A tryptophan on a helix, flanked by methionine, arginine and leucine, was the landmark of the site on the target, a thyroglobulin type-1 domain-containing protein from Euteleostomi. The binder was a nanobody, numbered here sequentially along its chain. All structures and binding outcomes were computed, not measured.

Target: MCPSVTRRAGTGPCSRPRTMCERWQQSLLEHYGGSPRSDQYVPQCDVEGNFTPLQCHGDSGYCWCVDESGREIQGTRSEPGSTPPCKS

Starting nanobody: QVQLVESGGGLVRTGGSLRLSCAASGSDFFNAYFKWYRQAPGLQREWIATIILYNLPEYASSVEGRFTGSRENEETVYLYLNNLEPEDTAVYYCEVYVVEEGETYWGQGTQVTVSS

This is the structural model for those sequences.
Amino acid sequence: MCPSVTRRAGTGPCSRPRTMCERWQQSLLEHYGGSPRSDQYVPQCDVEGNFTPLQCHGDSGYCWCVDESGREIQGTRSEPGSTPPCKS
Amino acid sequence: QVQLVESGGGLVRTGGSLRLSCAASGSDFFNAYFKWYRQAPGLQREWIATIILYNLPEYASSVEGRFTGSRENEETVYLYLNNLEPEDTAVYYCEVYVVEEGETYWGQGTQVTVSS
Repeated sequence: MCPSVTRRAGTGPCSRPRTMCERWQQSLLEHYGGSPRSDQYVPQCDVEGNFTPLQCHGDSGYCWCVDESGREIQGTRSEPGSTPPCKS
Repeated sequence: QVQLVESGGGLVRTGGSLRLSCAASGSDFFNAYFKWYRQAPGLQREWIATIILYNLPEYASSVEGRFTGSRENEETVYLYLNNLEPEDTAVYYCEVYVVEEGETYWGQGTQVTVSS
């Protein structure tokens, strides 16, 4: 029986199931052969496996806010060099 | 159950244009990966385009500059075929990878025929 304290994604006997953010992230990394270009989007997940409120398009600098399901919140897309105020 | 339906194929003259559609149903396609393939008689199926949310479409070199993929909404993607040549004659297939399920699905295909 695994301890009820901190669980994280992984392959060990005490790991938690991967979240949608982590499954999406992993599937894209596999699609790109583990080496996405700086202009390619890969979902950003926090240590608990949730979408971070702010998502950015690689290193291009375009960013937007997302809801808990990873869907863009309308009106939040920023230009390169700025970030929208995302609520947590 | 997941279903994909391609449409928009037909007969067109060299230099012409068509818009193909792929309509998906039966799952959550928010972040699904849509791909277009084609198969000409006697040849192996050829990948031609990939459409992934928040990314620019990717294309095979044989069609880049002439074909444009776009996503209308979560369930529908288009493939715009421009400057068509007889060598583009093929059955065009839509494929979707459903991230939530980890499964891939195919449509029945739509015939594109380009006459000289």

Each mutant was compared with the parent sequence, the best design up to that point. Changed residues belonged to the binder, and the residues they touched to the target.

## Mutant 1

Aspartate went in place of Asn55 and proline in place of Leu56, both in CDR2. Asn55 had hydrogen-bonded to Tyr32 and the Tyr41 backbone; Leu56 had no lasting contact. Together the changes improved predicted affinity and were carried forward. Asp55 kept both bonds and rested against Gln40, while Pro56 met Asp39. Proline may have stiffened the loop, and the binder's Glu58 gained a salt bridge to the target's Arg37.

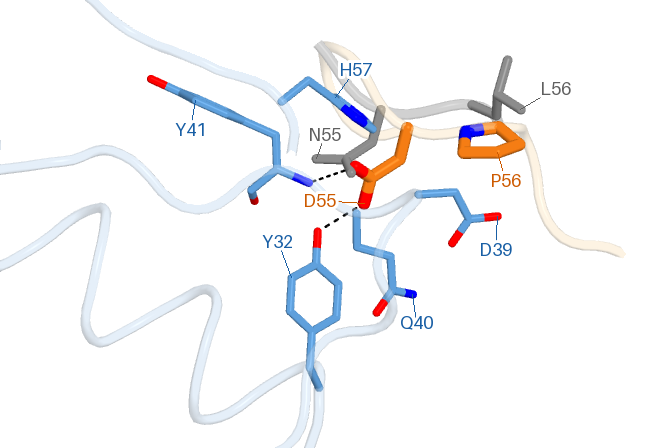
Aspartate in place of Asn55 and proline in place of Leu56 near Tyr32, Asp39, Gln40 and Tyr41, with old side chains gray, new ones orange and target residues blue. Only one of the repeated predictions is pictured each time, with dashes for its possible hydrogen bonds; the text goes by what most predictions agree on, which may be fewer bonds.

## Mutant 2

CDR1 received histidine in place of Phe30, which had lain against Trp24, Gly70 and Arg71, and isoleucine in place of Tyr33, which had contacted and hydrogen-bonded to Ser27 and Leu28. Modelled target engagement fell. His30 bonded to the Ser69 backbone but left Gly70, and Ile33 touched only Leu28. The more polar ring may have suited the tryptophan less well.

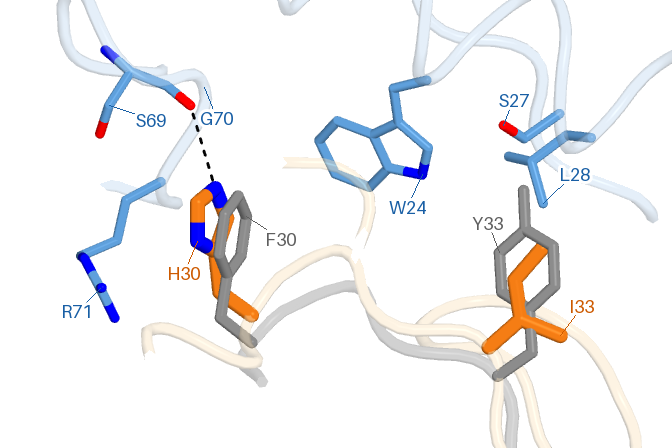
Histidine in place of Phe30 and isoleucine in place of Tyr33, with the target's Trp24, Ser27, Leu28 and Arg71.

## Mutant 3

Tyrosine in place of Phe30, the neighbor of Trp24, Gly70 and Arg71, came with valine in place of CDR2's Ile52, which had contacted Leu28 and His31. The prediction was a loss of affinity. Tyr30 bonded to the Glu72 backbone and left Trp24 and Gly70, while Val52 only grazed Tyr32. Both changes probably weakened nonpolar contact with the helix.

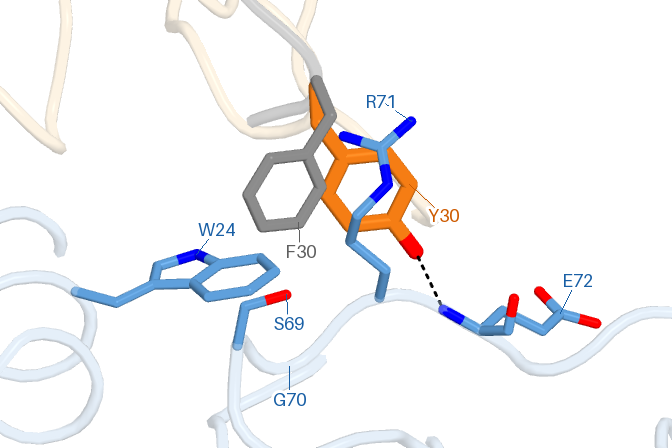
Tyrosine in place of Phe30, with the target's Trp24, Gly70, Arg71 and Glu72.

## Mutant 4

This mutant had serine in place of CDR1's Asn31, which had touched Trp24, and tyrosine in place of Asp55, which had bonded to Tyr32 and the Tyr41 backbone. The pair severely compromised predicted affinity. No reliable binding position emerged, so contacts offered no explanation, though tyrosine may have been too bulky for a spot that accommodated asparagine and aspartate.

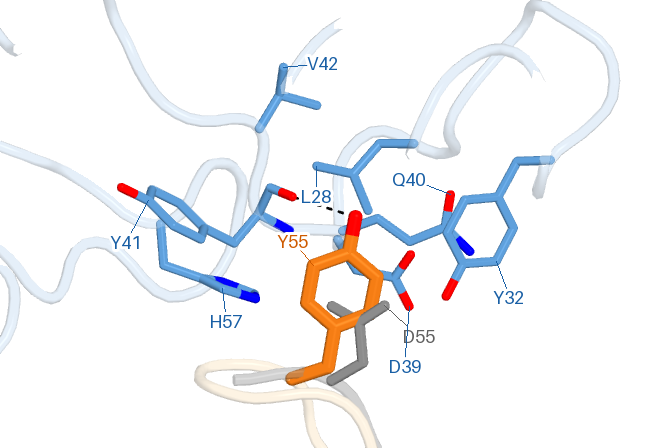
Tyrosine in place of Asp55, with the target's Tyr32, Gln40 and Tyr41.

## Mutant 5

Glycine went in place of Asn31, beside Trp24, and isoleucine in place of CDR2's Tyr54, which had lain against Tyr41 and Trp64 and bonded to His57 and Glu72. The resulting affinity was predicted to be lower. Gly31 scarcely reached Trp24. Ile54 still met both aromatic residues but made neither bond, suggesting that hydrophobicity alone was insufficient there.

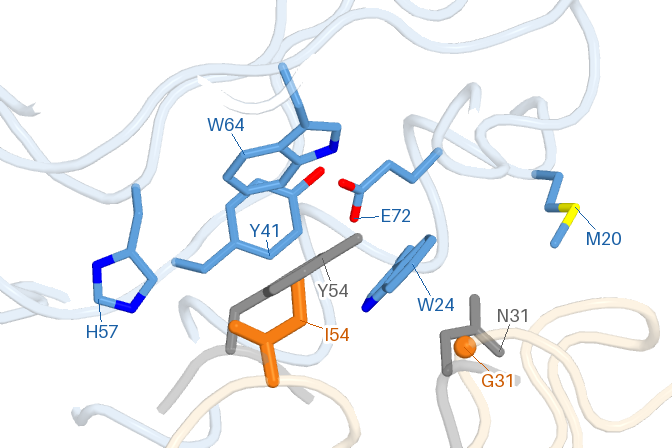
Isoleucine in place of Tyr54 and glycine in place of Asn31, with the target's Trp24, Tyr41, His57 and Trp64.

## Mutant 6

Leucine in place of Tyr33, the partner of Ser27 and Leu28, accompanied serine in place of CDR3's Glu100, which had rested on Met20. Computed engagement improved, and both changes entered the parent sequence. Leu33 sat against Ser27, and the Ser100 backbone bonded to Arg23. The binder's Thr50 and Tyr54 reached the target's His31 and Trp24, respectively. Smaller side chains perhaps let the surfaces settle together, although isoleucine at 33 had brought no gain in mutant 2.

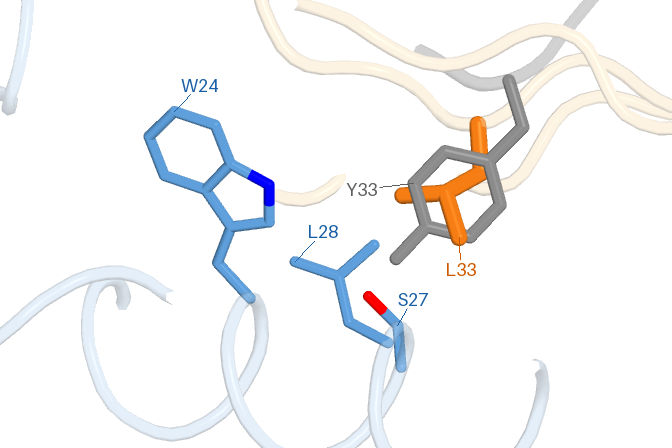
Leucine in place of Tyr33, with the target's Trp24, Ser27 and Leu28.

## Mutant 7

The changes were asparagine in place of CDR2's Thr50, which had touched His31, and glutamate in place of Ser100, whose backbone had bonded to Arg23. Affinity was predicted to drop. Glu100 kept the backbone bond and Asn50 added a bond to His31, while the binder's Tyr54 left the target's Trp24. The new bond may not have repaid the cost of burying an amide.

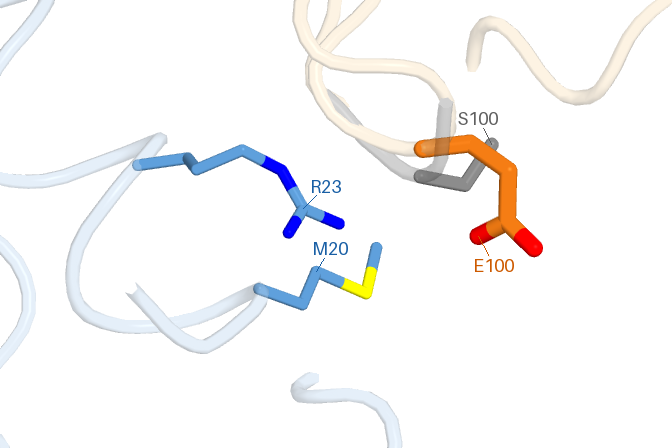
Glutamate in place of Ser100, with the target's Met20 and Arg23.

## Mutant 8

Glycine in place of Asn31 and alanine in place of CDR2's Leu53 shortened side chains that had both contacted Trp24. The pair left predicted affinity about the same, and the parent sequence stayed. Both new residues merely brushed the tryptophan, so neither original contact seemed essential.

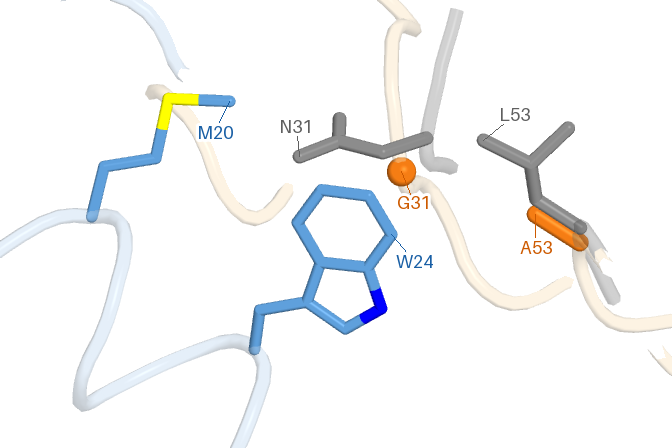
Glycine in place of Asn31 and alanine in place of Leu53, with the target's Met20 and Trp24.

## Mutant 9

Glycine in place of Asn31, next to Trp24, was combined with leucine in place of Thr50, next to the target's His31. This combination improved predicted affinity and became the parent sequence. Gly31 hardly met Trp24, while Leu50 and the binder's framework Trp47 both lay against the histidine. The binder's Leu33 also reached the target's Leu28. Nonpolar cover for the histidine was a plausible reason, though Leu50 was never tested alone.

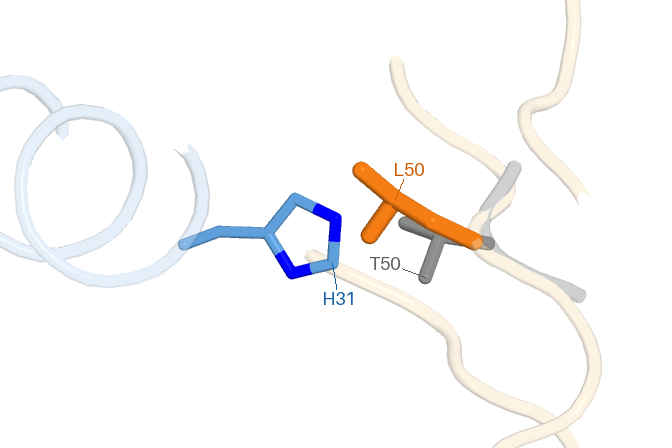
Leucine in place of Thr50, with the target's His31.

## Mutant 10

CDR3 received alanine in place of Tyr97, which had lain across Arg23 and Ser27, and valine in place of Gly102, which had only skimmed Arg23. Modelled engagement was reduced. Ala97 lost Arg23 and barely reached Ser27, and Val102 added little. Removing the broad ring probably left this stretch of helix poorly covered.

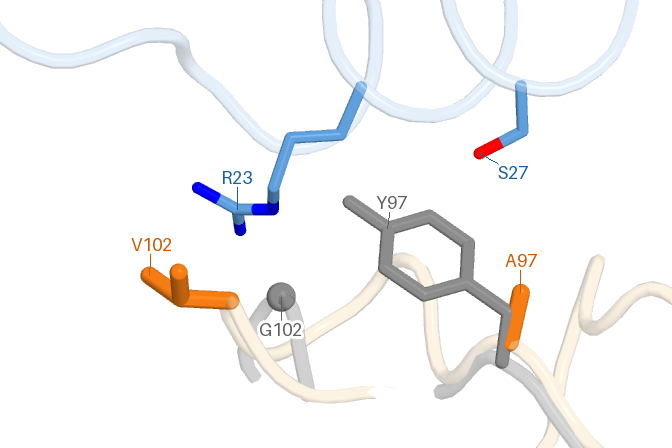
Alanine in place of Tyr97 and valine in place of Gly102, with the target's Arg23 and Ser27.

## Mutant 11

Methionine went in place of Leu50, against His31, and histidine in place of Tyr97, against Arg23 and Ser27. The predicted outcome was weaker binding. Met50 kept its contact, whereas His97 bonded to Ser27 and no longer covered Arg23. As with alanine, the smaller residue at 97 may have offered too little surface.

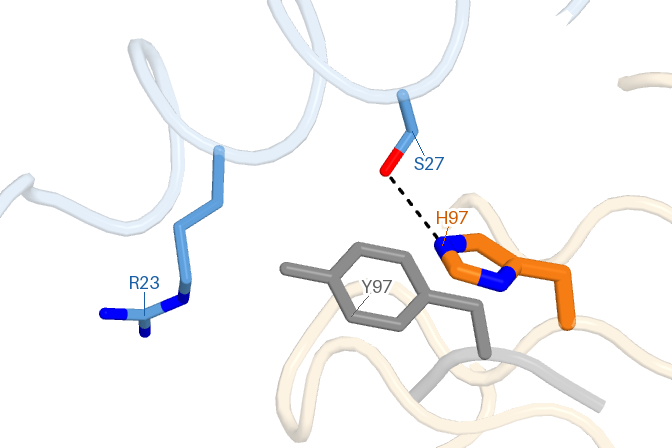
Histidine in place of Tyr97, with the target's Arg23 and Ser27.

## Mutant 12

Aspartate in place of CDR1's Lys35, which had grazed His31, came with glycine in place of Ser100, whose backbone had bonded to Arg23. These changes sharply lowered predicted affinity. Gly100 kept that bond, and Asp35 bonded to His31 as the binder's Glu58 let go of it. Contacts did not explain so large a loss; charge reversal or a looser CDR3 might have contributed.

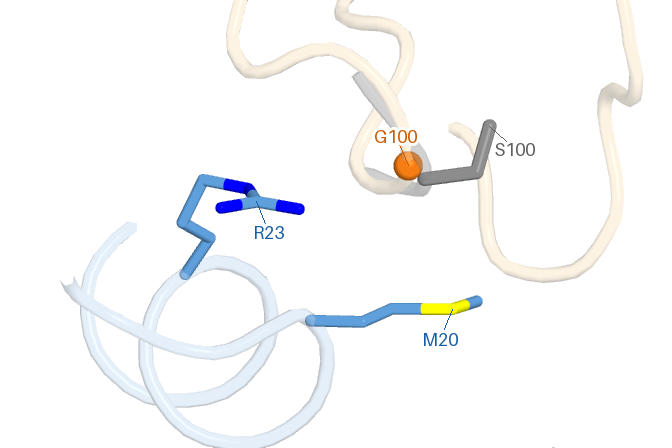
Glycine in place of Ser100, with the target's Met20 and Arg23.

## Mutant 13

This mutant carried leucine in place of CDR2's Glu58, which had bonded to His31 and Gln40, and tryptophan in place of CDR3's Glu101, which had scarcely touched Arg23. Predicted affinity was roughly conserved, and neither change was kept. Leu58 rested on Tyr32, perhaps offsetting the lost bonds, while Trp101 remained at the margin.

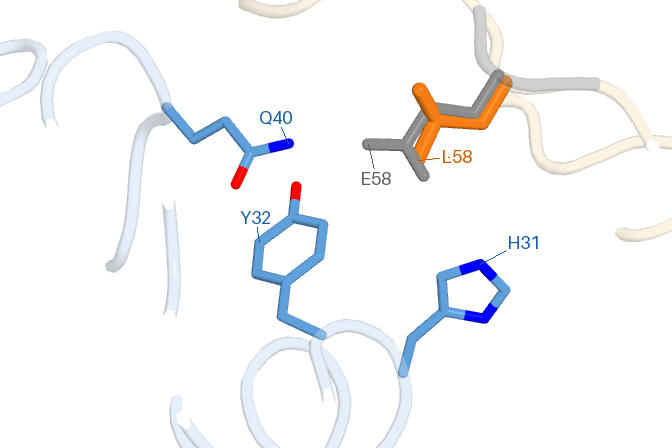
Leucine in place of Glu58, with the target's His31, Tyr32 and Gln40.

## Mutant 14

Methionine went in place of Tyr54, which had contacted Tyr41, Trp64 and His57, and glutamate in place of CDR3's Val99, which had lain on Met20 and Trp24 and bonded to Arg23. Computed engagement fell far below that of the parent sequence. Met54 kept the same partners, and Glu99 retained Arg23 and Trp24 but left Met20. Losing a rigid ring, placing a charge on a nonpolar patch, or both could have been responsible.

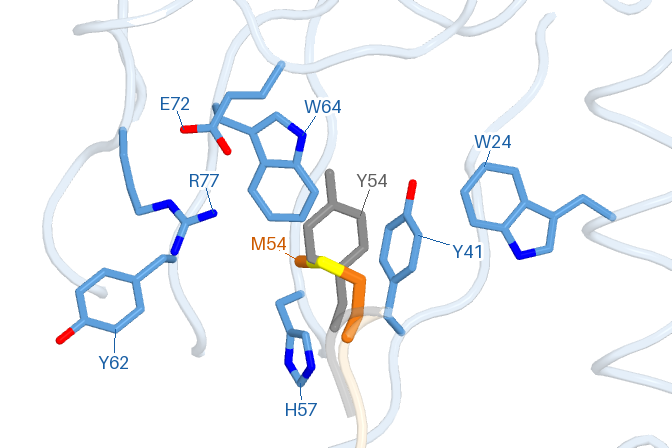
Methionine in place of Tyr54, with the target's Tyr41, His57 and Trp64.

## Mutant 15

Valine in place of Gly31 and histidine in place of Gly102 enlarged residues that had only brushed Trp24 and Arg23, respectively. A large loss of affinity was predicted. Val31 pressed against Met20 and Trp24, and His102 against Arg23, but the binder's Phe30 and Leu33 lost the target's Met20 and Leu28. The added bulk may have displaced better contacts.

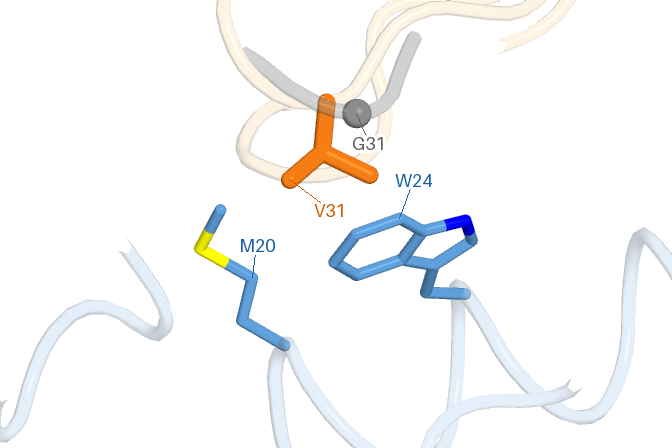
Valine in place of Gly31, with the target's Met20 and Trp24.

## Mutant 16

Asparagine in place of Gly31, near Trp24, and glutamate in place of Ser100, bonded to Arg23, restored the starting residues there. The pair largely spared predicted affinity, and the parent sequence stayed. Asn31 regained Trp24 and Glu100 kept the backbone bond. This suggested that the earlier gains owed more to Leu33 and Leu50 than to the changes accompanying them.

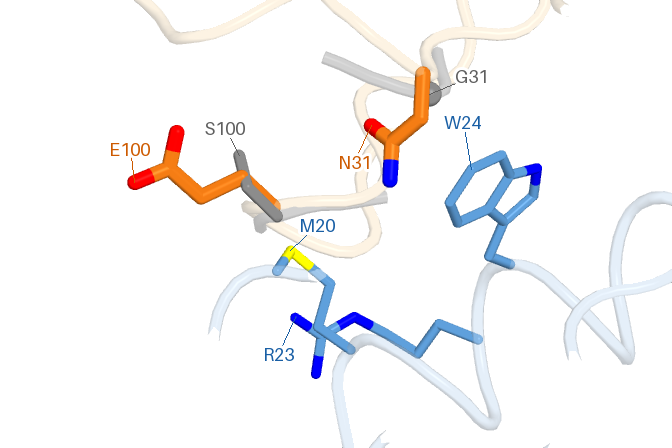
Glutamate in place of Ser100 and asparagine in place of Gly31, with the target's Met20, Arg23 and Trp24.

## Mutant 17

Leucine went in place of CDR1's Asp28, which had formed a salt bridge with Arg71, and serine in place of Tyr54, the partner of Tyr41, Trp64 and His57. Predicted affinity was greatly reduced. Leu28 found no stable partner, and Ser54 touched only Tyr41. The missing charge pair and the missing ring were both plausible causes.

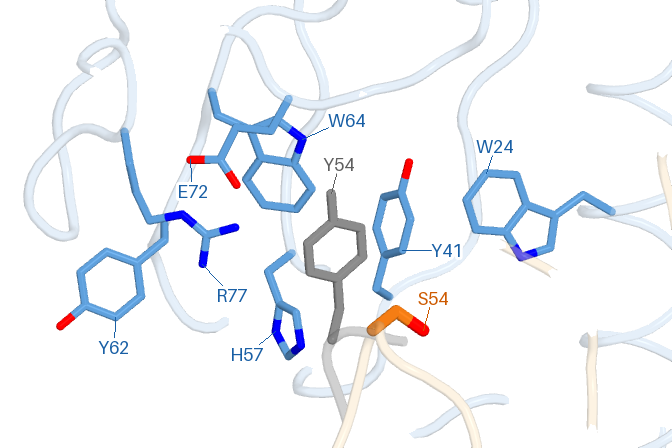
Serine in place of Tyr54, with the target's Tyr41, His57 and Trp64.

## The final design

Mutant 9 was the best overall, carrying Gly31, Leu33, Leu50, Asp55, Pro56 and Ser100. It was predicted to bind far better than the starting nanobody, with a confidently modelled interface.

Final sequence: QVQLVESGGGLVRTGGSLRLSCAASGSDFFGALFKWYRQAPGLQREWIALIILYDPPEYASSVEGRFTGSRENEETVYLYLNNLEPEDTAVYYCEVYVVSEGETYWGQGTQVTVSS

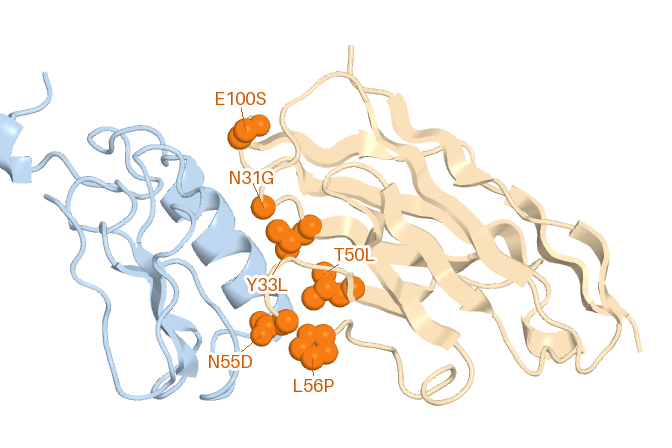
The whole final complex, with the target pale blue, the binder pale orange and side chains that differ from the start as orange spheres.

## What the target wanted

Changes always came in pairs, so individual preferences remained inferences. The predictions favored nonpolar cover along the target's helix: the binder's Phe30 and Val99 on Met20 and Trp24, Leu33 and Ile52 on Leu28, Leu50 on His31, and Tyr97 across Arg23 and Ser27. Beyond the helix, they favored the binder's Tyr54 against Tyr41 and Trp64, a compact hydrogen-bonding residue at 55, followed by proline, and the acidic Asp28 and framework Glu74 beside the target's Arg71.

Binder positions 53, 58 and 101 tolerated the changes tried, as did 31 with glycine or asparagine and 100 with serine or glutamate. The predictions argued against replacing Phe30, Tyr54 or Tyr97, adding bulk at 55 or 102, and putting valine at 31 or an acid at 35 or 99. A new hydrogen bond was, by itself, a poor guide to better predicted binding.